# Reshaping an antibody interface with SatD

The target was SatD from Bacillota: MTYCTMICDICSSRKIKNREEIQYKIIDMLKEVNKKYNDIILSPFIVTLGDEWQGLLRYPCDYLNIINFFKKYIPDIKFYVGIGIGDVSIHNFELTVNQLDGPSFYRAREAIKLAKSINSPMIILFDDWDDI

The starting antibody Fv, with heavy (H:) and light (L:) chains each numbered sequentially: VH: QVQLVQSGAEVKKPGASVKVSCKAFGYTSTRYIIHWVRQAPGQGLEWVGWIKFKKGKTNYAQKFQGRVTMTRDTSISTAYMELSRLRSDDTAVYYCARKLAYTIDQFIWGQGTMVTVSS VL: DIQMTQSPSSVSASVGDRVTIACRASESYIPELNWYQQRPGKAPQLLIYARIFSLSGVPSRFSGSGSGTDFTLTINSLQPEDFATYYCQQDNIHLTTFGGGTKLEIK

A model of the two together, with the target as the first chain:
């Protein structure tokens, strides 16, 4: 089975002066996106370590609608998007994204790392980096 | 700046083969896909196939299966498309276009190669 | 396979006009929907990727929108250099498909 893991991370997060206020806004944003797109979200978006948030989606799905929702909700905050397309090792989607594993998550993690390193707003990986 | 430069125009007779080249300049990564797209005079764009430049894996449009072969030479940053058993309706401009295998914002097109098939 | 139906096939307009070009997919959930401009005698050039993102250097008068099966390119306040043919493109992990094109002509 194929799934879509999405990781988002704030650009230049160390330069943000109102970090607590931004954190609350992101938490509220994730509550709303998880409600609005519950038909394609398999594991809810949550804030993970640092200034990043992550969720698991069905594939195929309209994941660009979710990115556009984030852009509208936080229009003054730039963020990178890393997407990994692949299988997952654990199929209990009531678990948080921190407890899930597999190629979808590996690829999403590599994608967000690459997005930052080349300053690209969005990276999508369908294959392992070494197979490209 | 990244640039794709294609080989020059070709005039061929029906039944012949043509091989078009596409050389990449200003780029050091091999992690990209070369798409080949053609456009007959006055017509729209038609996808022919792609080749993953690093590993050489190919995927051809069903219409071209058995007549097209895509290859590459990583040492000179050049991709090739060979089309055999040419027909007059293969007359078109053939474009190569590069996509980074991991991003959606990096489609860069070559200048096109006119292939004319006439008796 | 995903088929892309583009409309109109041509449109006549004047400098300063607002033009909207539509592209309809045969399937939902088109993850990569792109818009290209092709001037006569030139290779296609990417304008909009992932529905709404402008490539660097693309004038702000160009915008993309849409979701599901229906997508739109809008050109606000046409300039002389905008008279060209426009294509939508979907790109999935297996193949890519283009719309039939929309020729934008000066009135």

All structures and binding outcomes described here were computed, and none was measured.

## CDR-H3 and the light-chain loops

Step 1 introduced H:p.Thr103Asn + L:p.Pro31Asn + L:p.Ile52Phe. H:Thr103 had hydrogen-bonded to the backbone of target Met122, L:Pro31 had rested on target Tyr63, and L:Ile52 had grazed target Asn68. The combination was predicted to strengthen binding and became the parent sequence, the basis for further mutations.

H:Asn103 hydrogen-bonded to target Ser120 and touched Ile123, L:Asn31 bonded to the target backbone at Cys61, Tyr63 and Leu64, and L:Phe52 covered target Leu64 and Asn68. Both the amide hydrogen bonds and the broad aromatic ring may have helped.

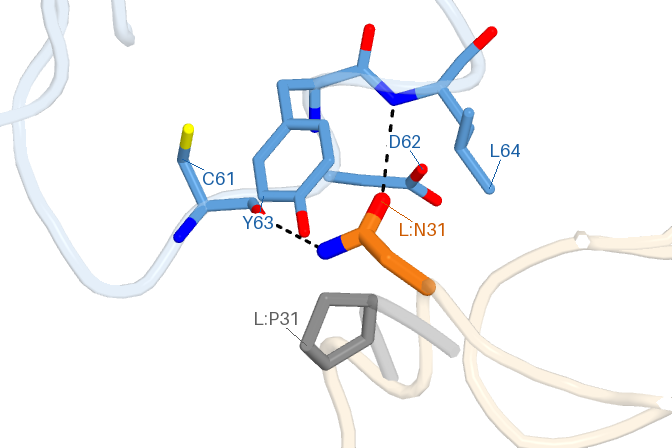
L:p.Pro31Asn is shown with the old side chain gray, the new one orange, and target Cys61 to Leu64 blue. Each close-up shows one of several predicted models, with close polar atoms joined by dashes; the text follows the consensus of the predictions, so the two can differ.

Step 2 tried H:p.Lys54Glu + L:p.Asn31Phe + L:p.Phe53Val. H:Lys54 had brushed target Ile132, L:Asn31 had made those backbone bonds, and L:Phe53 had leaned on target Lys71. The variant came out behind the parent sequence in the prediction and was dropped. H:Glu54 only grazed target Trp129, L:Phe31 scarcely reached target Leu64, and L:Val53 lacked lasting contact. Lost hydrogen bonding and thinner packing were both plausible causes.

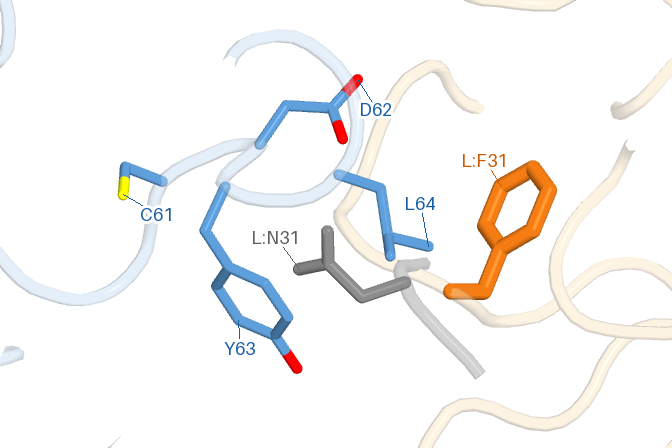
L:p.Asn31Phe is shown beside target Cys61 to Leu64.

Step 3 made L:p.Phe53Glu alone, replacing the ring against target Lys71. Predicted binding was essentially unchanged, and the parent sequence stayed. L:Glu53 kept that contact and added a salt bridge, while L:Asn31 lost some backbone bonds. The charge pair may merely have offset those losses and the cost of shedding water.

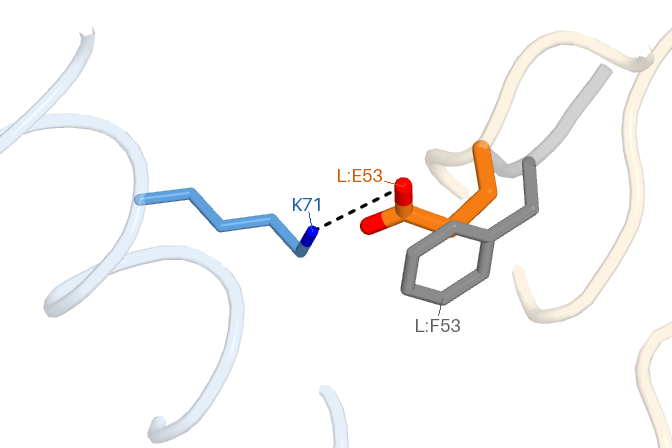
L:p.Phe53Glu is shown with target Lys71.

Step 4 combined H:p.Ile104Val + L:p.Arg51Asp. H:Ile104 had lain against target Met122 and Ile124, while L:Arg51 had formed a salt bridge with target Asp62 and touched Leu64. By the model, this variant was far less likely to bind, and it was discarded. No reliable arrangement of the complex emerged, although an acid facing target Asp62 would probably be repelled.

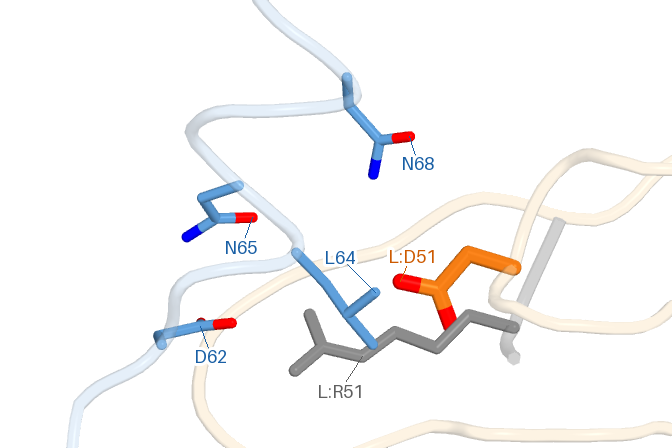
L:p.Arg51Asp is shown near target Asp62, Leu64, Asn65 and Asn68.

Step 5, L:p.Arg51Ile + L:p.Phe52Leu, replaced the same arginine and the ring over target Leu64 and Asn68. The pair was predicted to weaken binding and was not kept. L:Ile51 touched target Leu64 but could form no salt bridge, and L:Leu52 retained only target Asn68. Aliphatic packing apparently could not replace the charge and ring together.

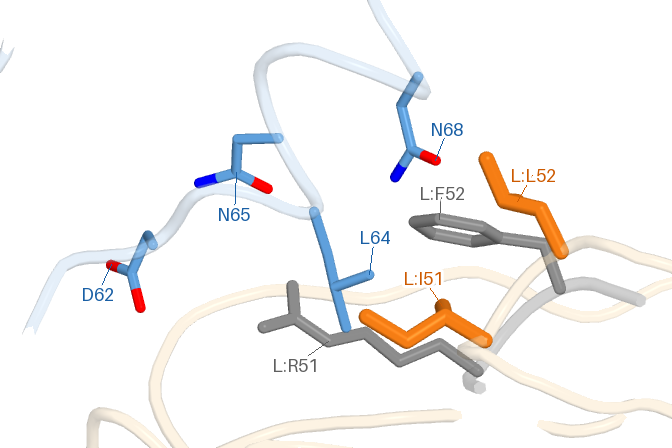
L:p.Arg51Ile + L:p.Phe52Leu are shown with target Asp62, Leu64, Asn65 and Asn68.

In step 6, H:p.Gln106Asp changed a residue with no persistent target contact. It was predicted to stabilize the complex and entered the parent sequence. H:Asp106 also stayed clear of the target, but neighbouring H:Asp105 now met target Pro121, suggesting an indirect effect on loop shape.

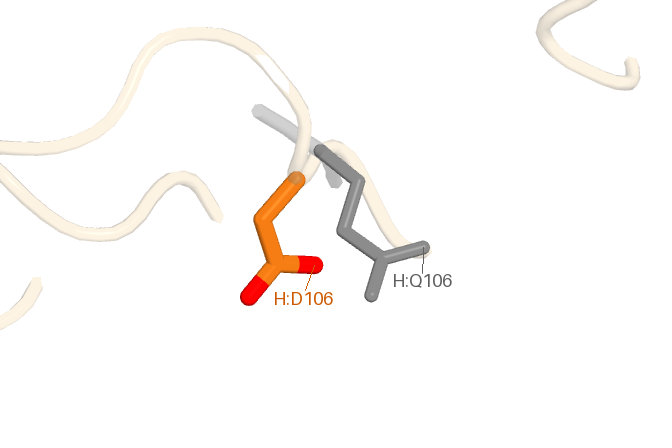
H:p.Gln106Asp is shown with no target residue close enough to draw.

## The loops facing target Asp62 and Ser120 to Ile132

Step 7 tested H:p.Arg31Ala + L:p.Arg51His + L:p.Phe52Ser. H:Arg31 had paired with target Asp130 and lain against Trp129 and Ile132. L:Arg51 had engaged target Asp62, Leu64 and Asn65, and L:Phe52 target Leu64 and Asn68. Expected to be a much weaker binder, the variant was set aside. Its position on the target was uncertain, but the smaller side chains presumably sacrificed both charge pairing and packing.

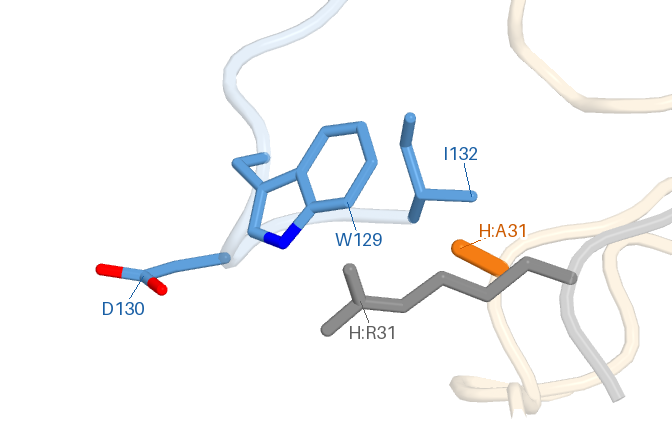
H:p.Arg31Ala is shown with target Trp129, Asp130 and Ile132.

Step 8 brought H:p.Ile104Pro + H:p.Asp105Glu + L:p.Asp91Leu. H:Ile104 had touched target Met122 and Ile124, H:Asp105 had touched target Pro121, and L:Asp91 had lacked a steady target partner. This set came out ahead in the prediction and became the parent sequence.

H:Pro104 and H:Glu105 preserved that packing, and the longer glutamate also hydrogen-bonded to target Ser120. L:Leu91 stayed off the target, L:Phe53 gained target Asn68, and L:Asn31 released target Cys61 and Tyr63. Extra reach or a proline-stiffened loop could have contributed, but neither was tested alone.

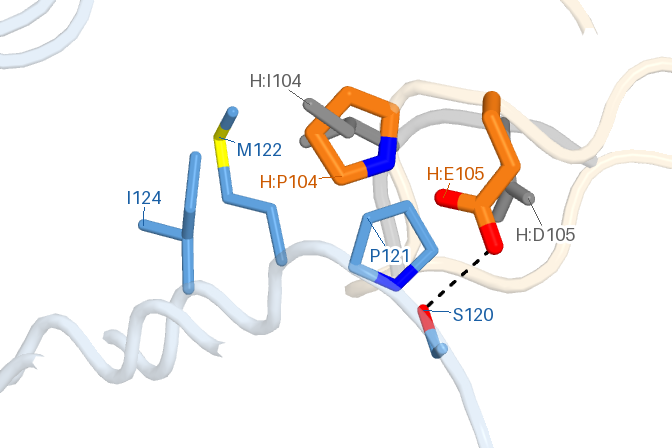
H:p.Ile104Pro + H:p.Asp105Glu are shown along target Ser120, Pro121, Met122 and Ile124.

Step 9 made only L:p.Arg51Glu, at the salt bridge to target Asp62. It was predicted to destabilize the complex greatly and was rejected. No dependable contacts could be assigned, but this lone mutation isolated the position's importance. Reversing the charge probably turned attraction into repulsion.

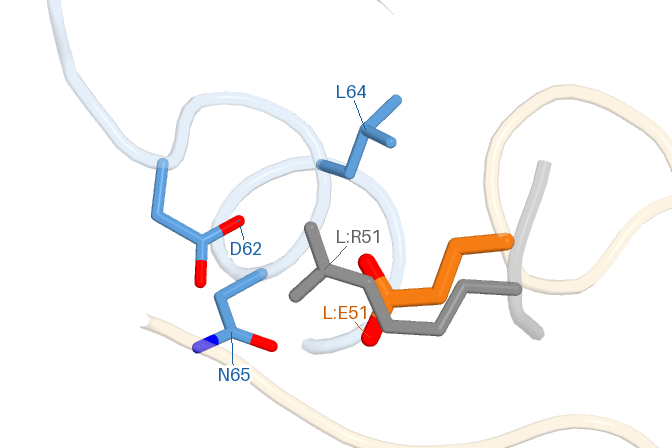
L:p.Arg51Glu is shown near target Asp62, Leu64 and Asn65.

Step 10 paired L:p.Ser54Leu + L:p.Ile93Arg. L:Ser54 had made no lasting target contact, and L:Ile93 had just brushed target Asp128. The result was more likely to bind, by the model, and became the parent sequence. L:Leu54 remained out of contact, whereas L:Arg93 lay against target Phe126 and formed salt bridges with Asp127 and Asp128. Arginine's long stem and positive tip seemed suited to this aromatic, acidic patch, though the leucine may have contributed indirectly.

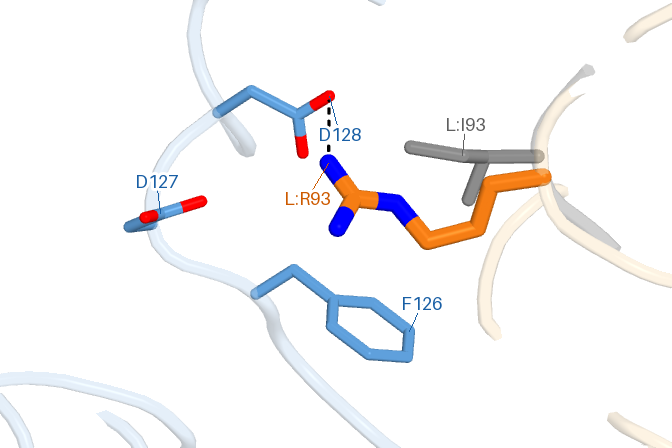
L:p.Ile93Arg is shown with target Phe126, Asp127 and Asp128.

Step 11, H:p.Lys99Gln, neutralized a residue without steady target contact. The prediction put it behind, so lysine stayed. H:Gln99 was likewise out of contact, but H:Tyr102 lost its backbone pairing with target Ile124 and its packing against Leu125, and H:Ala101 left target Ile132. Despite new contacts from H:Arg31 and H:Lys52, this suggested that the lysine helped position CDR-H3.

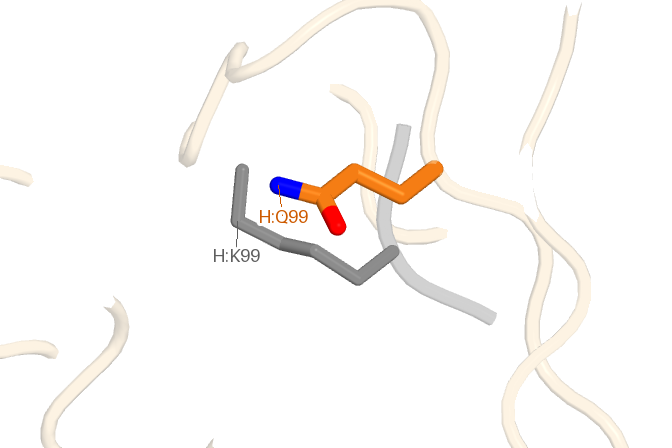
H:p.Lys99Gln is shown with no target residue near enough to draw.

Step 12 joined H:p.Leu100Val + H:p.Ala101Ile + L:p.Arg51Glu. H:Leu100 had lacked stable target contact, H:Ala101 had touched target Ile132, and L:Arg51 had paired with target Asp62. Binding was predicted to weaken sharply, and the set was dropped. H:Val100 stayed clear and H:Ile101 added target Phe126, but L:Glu51 merely grazed target Leu64. Given step 9, the charge reversal could have explained the decline by itself.

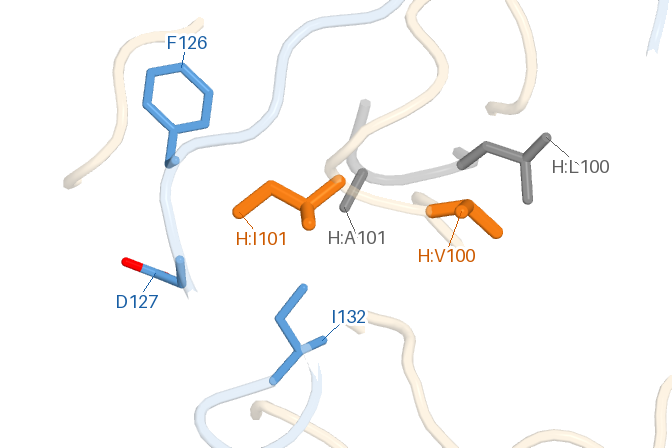
H:p.Leu100Val + H:p.Ala101Ile are shown near target Phe126, Asp127 and Ile132.

## CDR-L1 and CDR-L2 beside the target helix

Step 13 applied L:p.Ile30Leu + L:p.Arg51Ser + L:p.Phe52Ile. L:Ile30 had skimmed target Cys61, L:Arg51 had held target Asp62, and L:Phe52 had covered target Leu64, Asn65 and Asn68. The variant fell far behind in the prediction and was discarded. L:Leu30 skimmed target Tyr63, L:Ser51 lost contact, and L:Ile52 kept only target Asn68. The shorter CDR-L2 side chains probably could not span this surface.

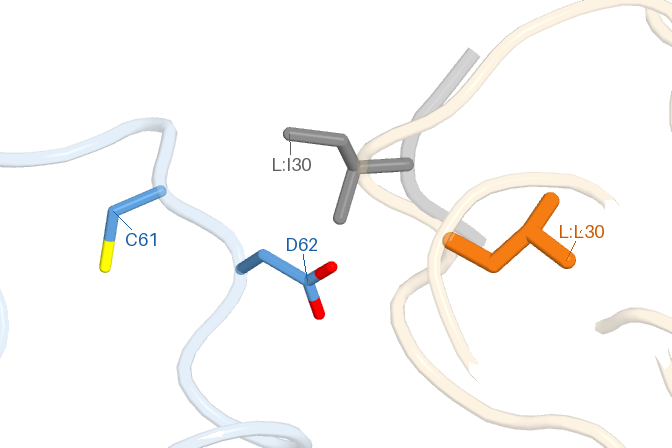
L:p.Ile30Leu is shown beside target Cys61 and Asp62.

Step 14, L:p.Arg51Glu + L:p.Leu55Lys, changed the partner of target Asp62 and a leucine without lasting target contact. A much weaker binder was expected, and the parent sequence stood. L:Glu51 touched target Leu64 but sat near the like charge of Asp62, while L:Lys55 found no target partner. A positive charge farther along apparently could not substitute for the arginine.

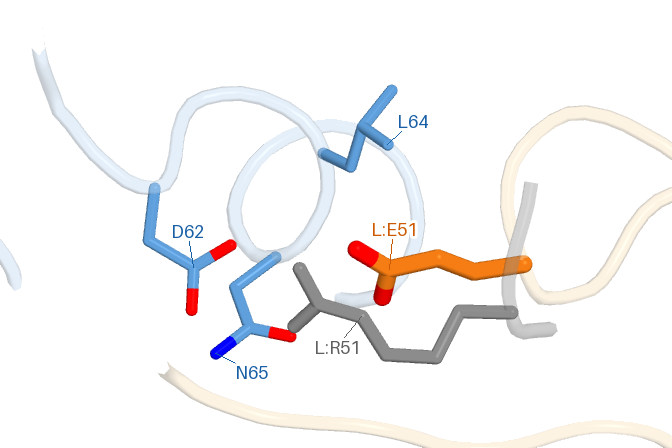
L:p.Arg51Glu is shown with target Asp62, Leu64 and Asn65.

Step 15 restored starting residues through H:p.Asp106Gln + L:p.Phe52Ile + L:p.Arg93Ile. H:Asp106 had stayed off the target, L:Phe52 had covered its helix, and L:Arg93 had engaged target Phe126 to Asp128. The model made binding far less likely, and the reversions were dropped. The complex had no trustworthy geometry, but the result was consistent with undoing parts of steps 1, 6 and 10.

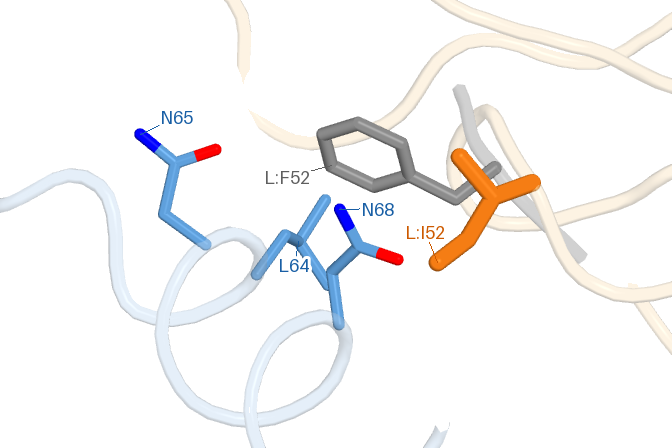
L:p.Phe52Ile is shown against target Leu64, Asn65 and Asn68.

Step 16 introduced H:p.Lys52Tyr + L:p.Glu32Tyr + L:p.Phe52Ile. H:Lys52 had touched target Ile132, L:Glu32 had lacked steady contact, and L:Phe52 had lain on the target helix. The set was predicted to destabilize the complex severely and was not kept.

H:Tyr52 met target Trp129 and Asp130, L:Tyr32 met target Ile124, and L:Ile52 met target Asn68 and Lys71. However, the antibody shifted, and H:Arg31 and H:Lys55 lost their hydrogen bonds to the target backbone. The bulky tyrosines may have gained contacts at the expense of overall fit.

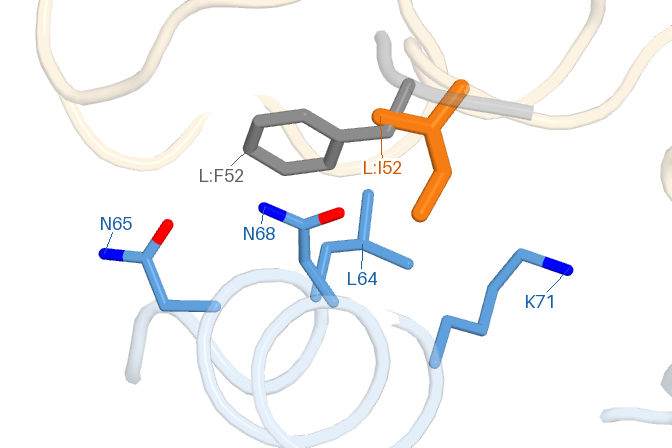
L:p.Phe52Ile is shown with target Leu64, Asn65, Asn68 and Lys71.

Step 17 tried L:p.Asn31Pro + L:p.Arg51Trp + L:p.His94Tyr. L:Asn31 by then only grazed target Leu64, L:Arg51 still paired with target Asp62, and L:His94 had no regular target contact. The mutations were predicted to weaken binding greatly and were rejected. No convincing placement emerged to explain this, although tryptophan could not have supplied the salt bridge.

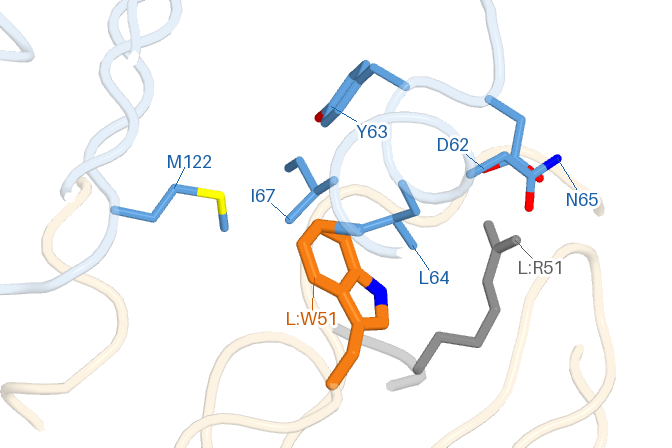
L:p.Arg51Trp is shown among target Asp62 to Asn65, Ile67 and Met122.

## The whole interface

The best design came from step 10 and carried the mutations of steps 1, 6, 8 and 10. It was expected to be a much stronger binder than the starting antibody, and its interface was modelled with confidence.

Its sequence was: VH: QVQLVQSGAEVKKPGASVKVSCKAFGYTSTRYIIHWVRQAPGQGLEWVGWIKFKKGKTNYAQKFQGRVTMTRDTSISTAYMELSRLRSDDTAVYYCARKLAYNPEDFIWGQGTMVTVSS VL: DIQMTQSPSSVSASVGDRVTIACRASESYINELNWYQQRPGKAPQLLIYARFFLLSGVPSRFSGSGSGTDFTLTINSLQPEDFATYYCQQLNRHLTTFGGGTKLEIK

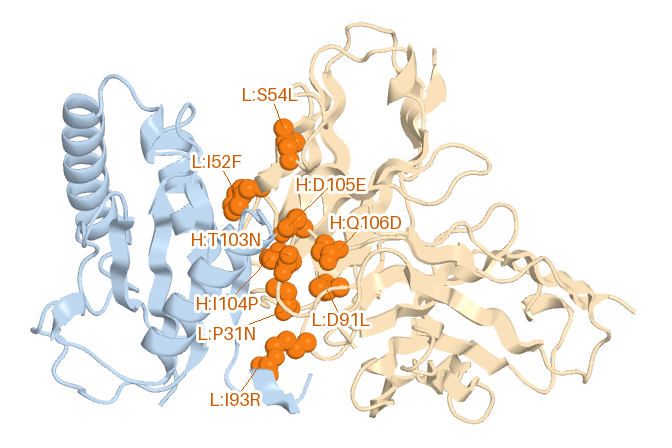
The final complex is shown with the target pale blue, the binder pale orange, and side chains that differ from the start as orange spheres.

The predictions favored arginines facing the target's acids: L:Arg51 at target Asp62, the best-supported requirement, and L:Arg93 at target Asp127 and Asp128. Along the target helix they favored aromatic L:Phe52, though it was never changed alone, while L:Phe53 tolerated glutamate.

Against target Ser120 to Leu125, the favored CDR-H3 combined backbone pairing from H:Tyr102, hydrogen bonds from polar H:Asn103 and H:Glu105, and compact packing from H:Pro104. H:Lys99 and H:Asp106 appeared to support it indirectly. Nearby, H:Arg31 and H:Lys55 donated hydrogen bonds to the backbone of target Trp129 and Asp130.

The predictions argued against replacing L:Arg51, whether with an acid or otherwise, against neutralizing H:Lys99, and against combinations that shrank L:Phe52 or traded established backbone bonds for new bulky contacts.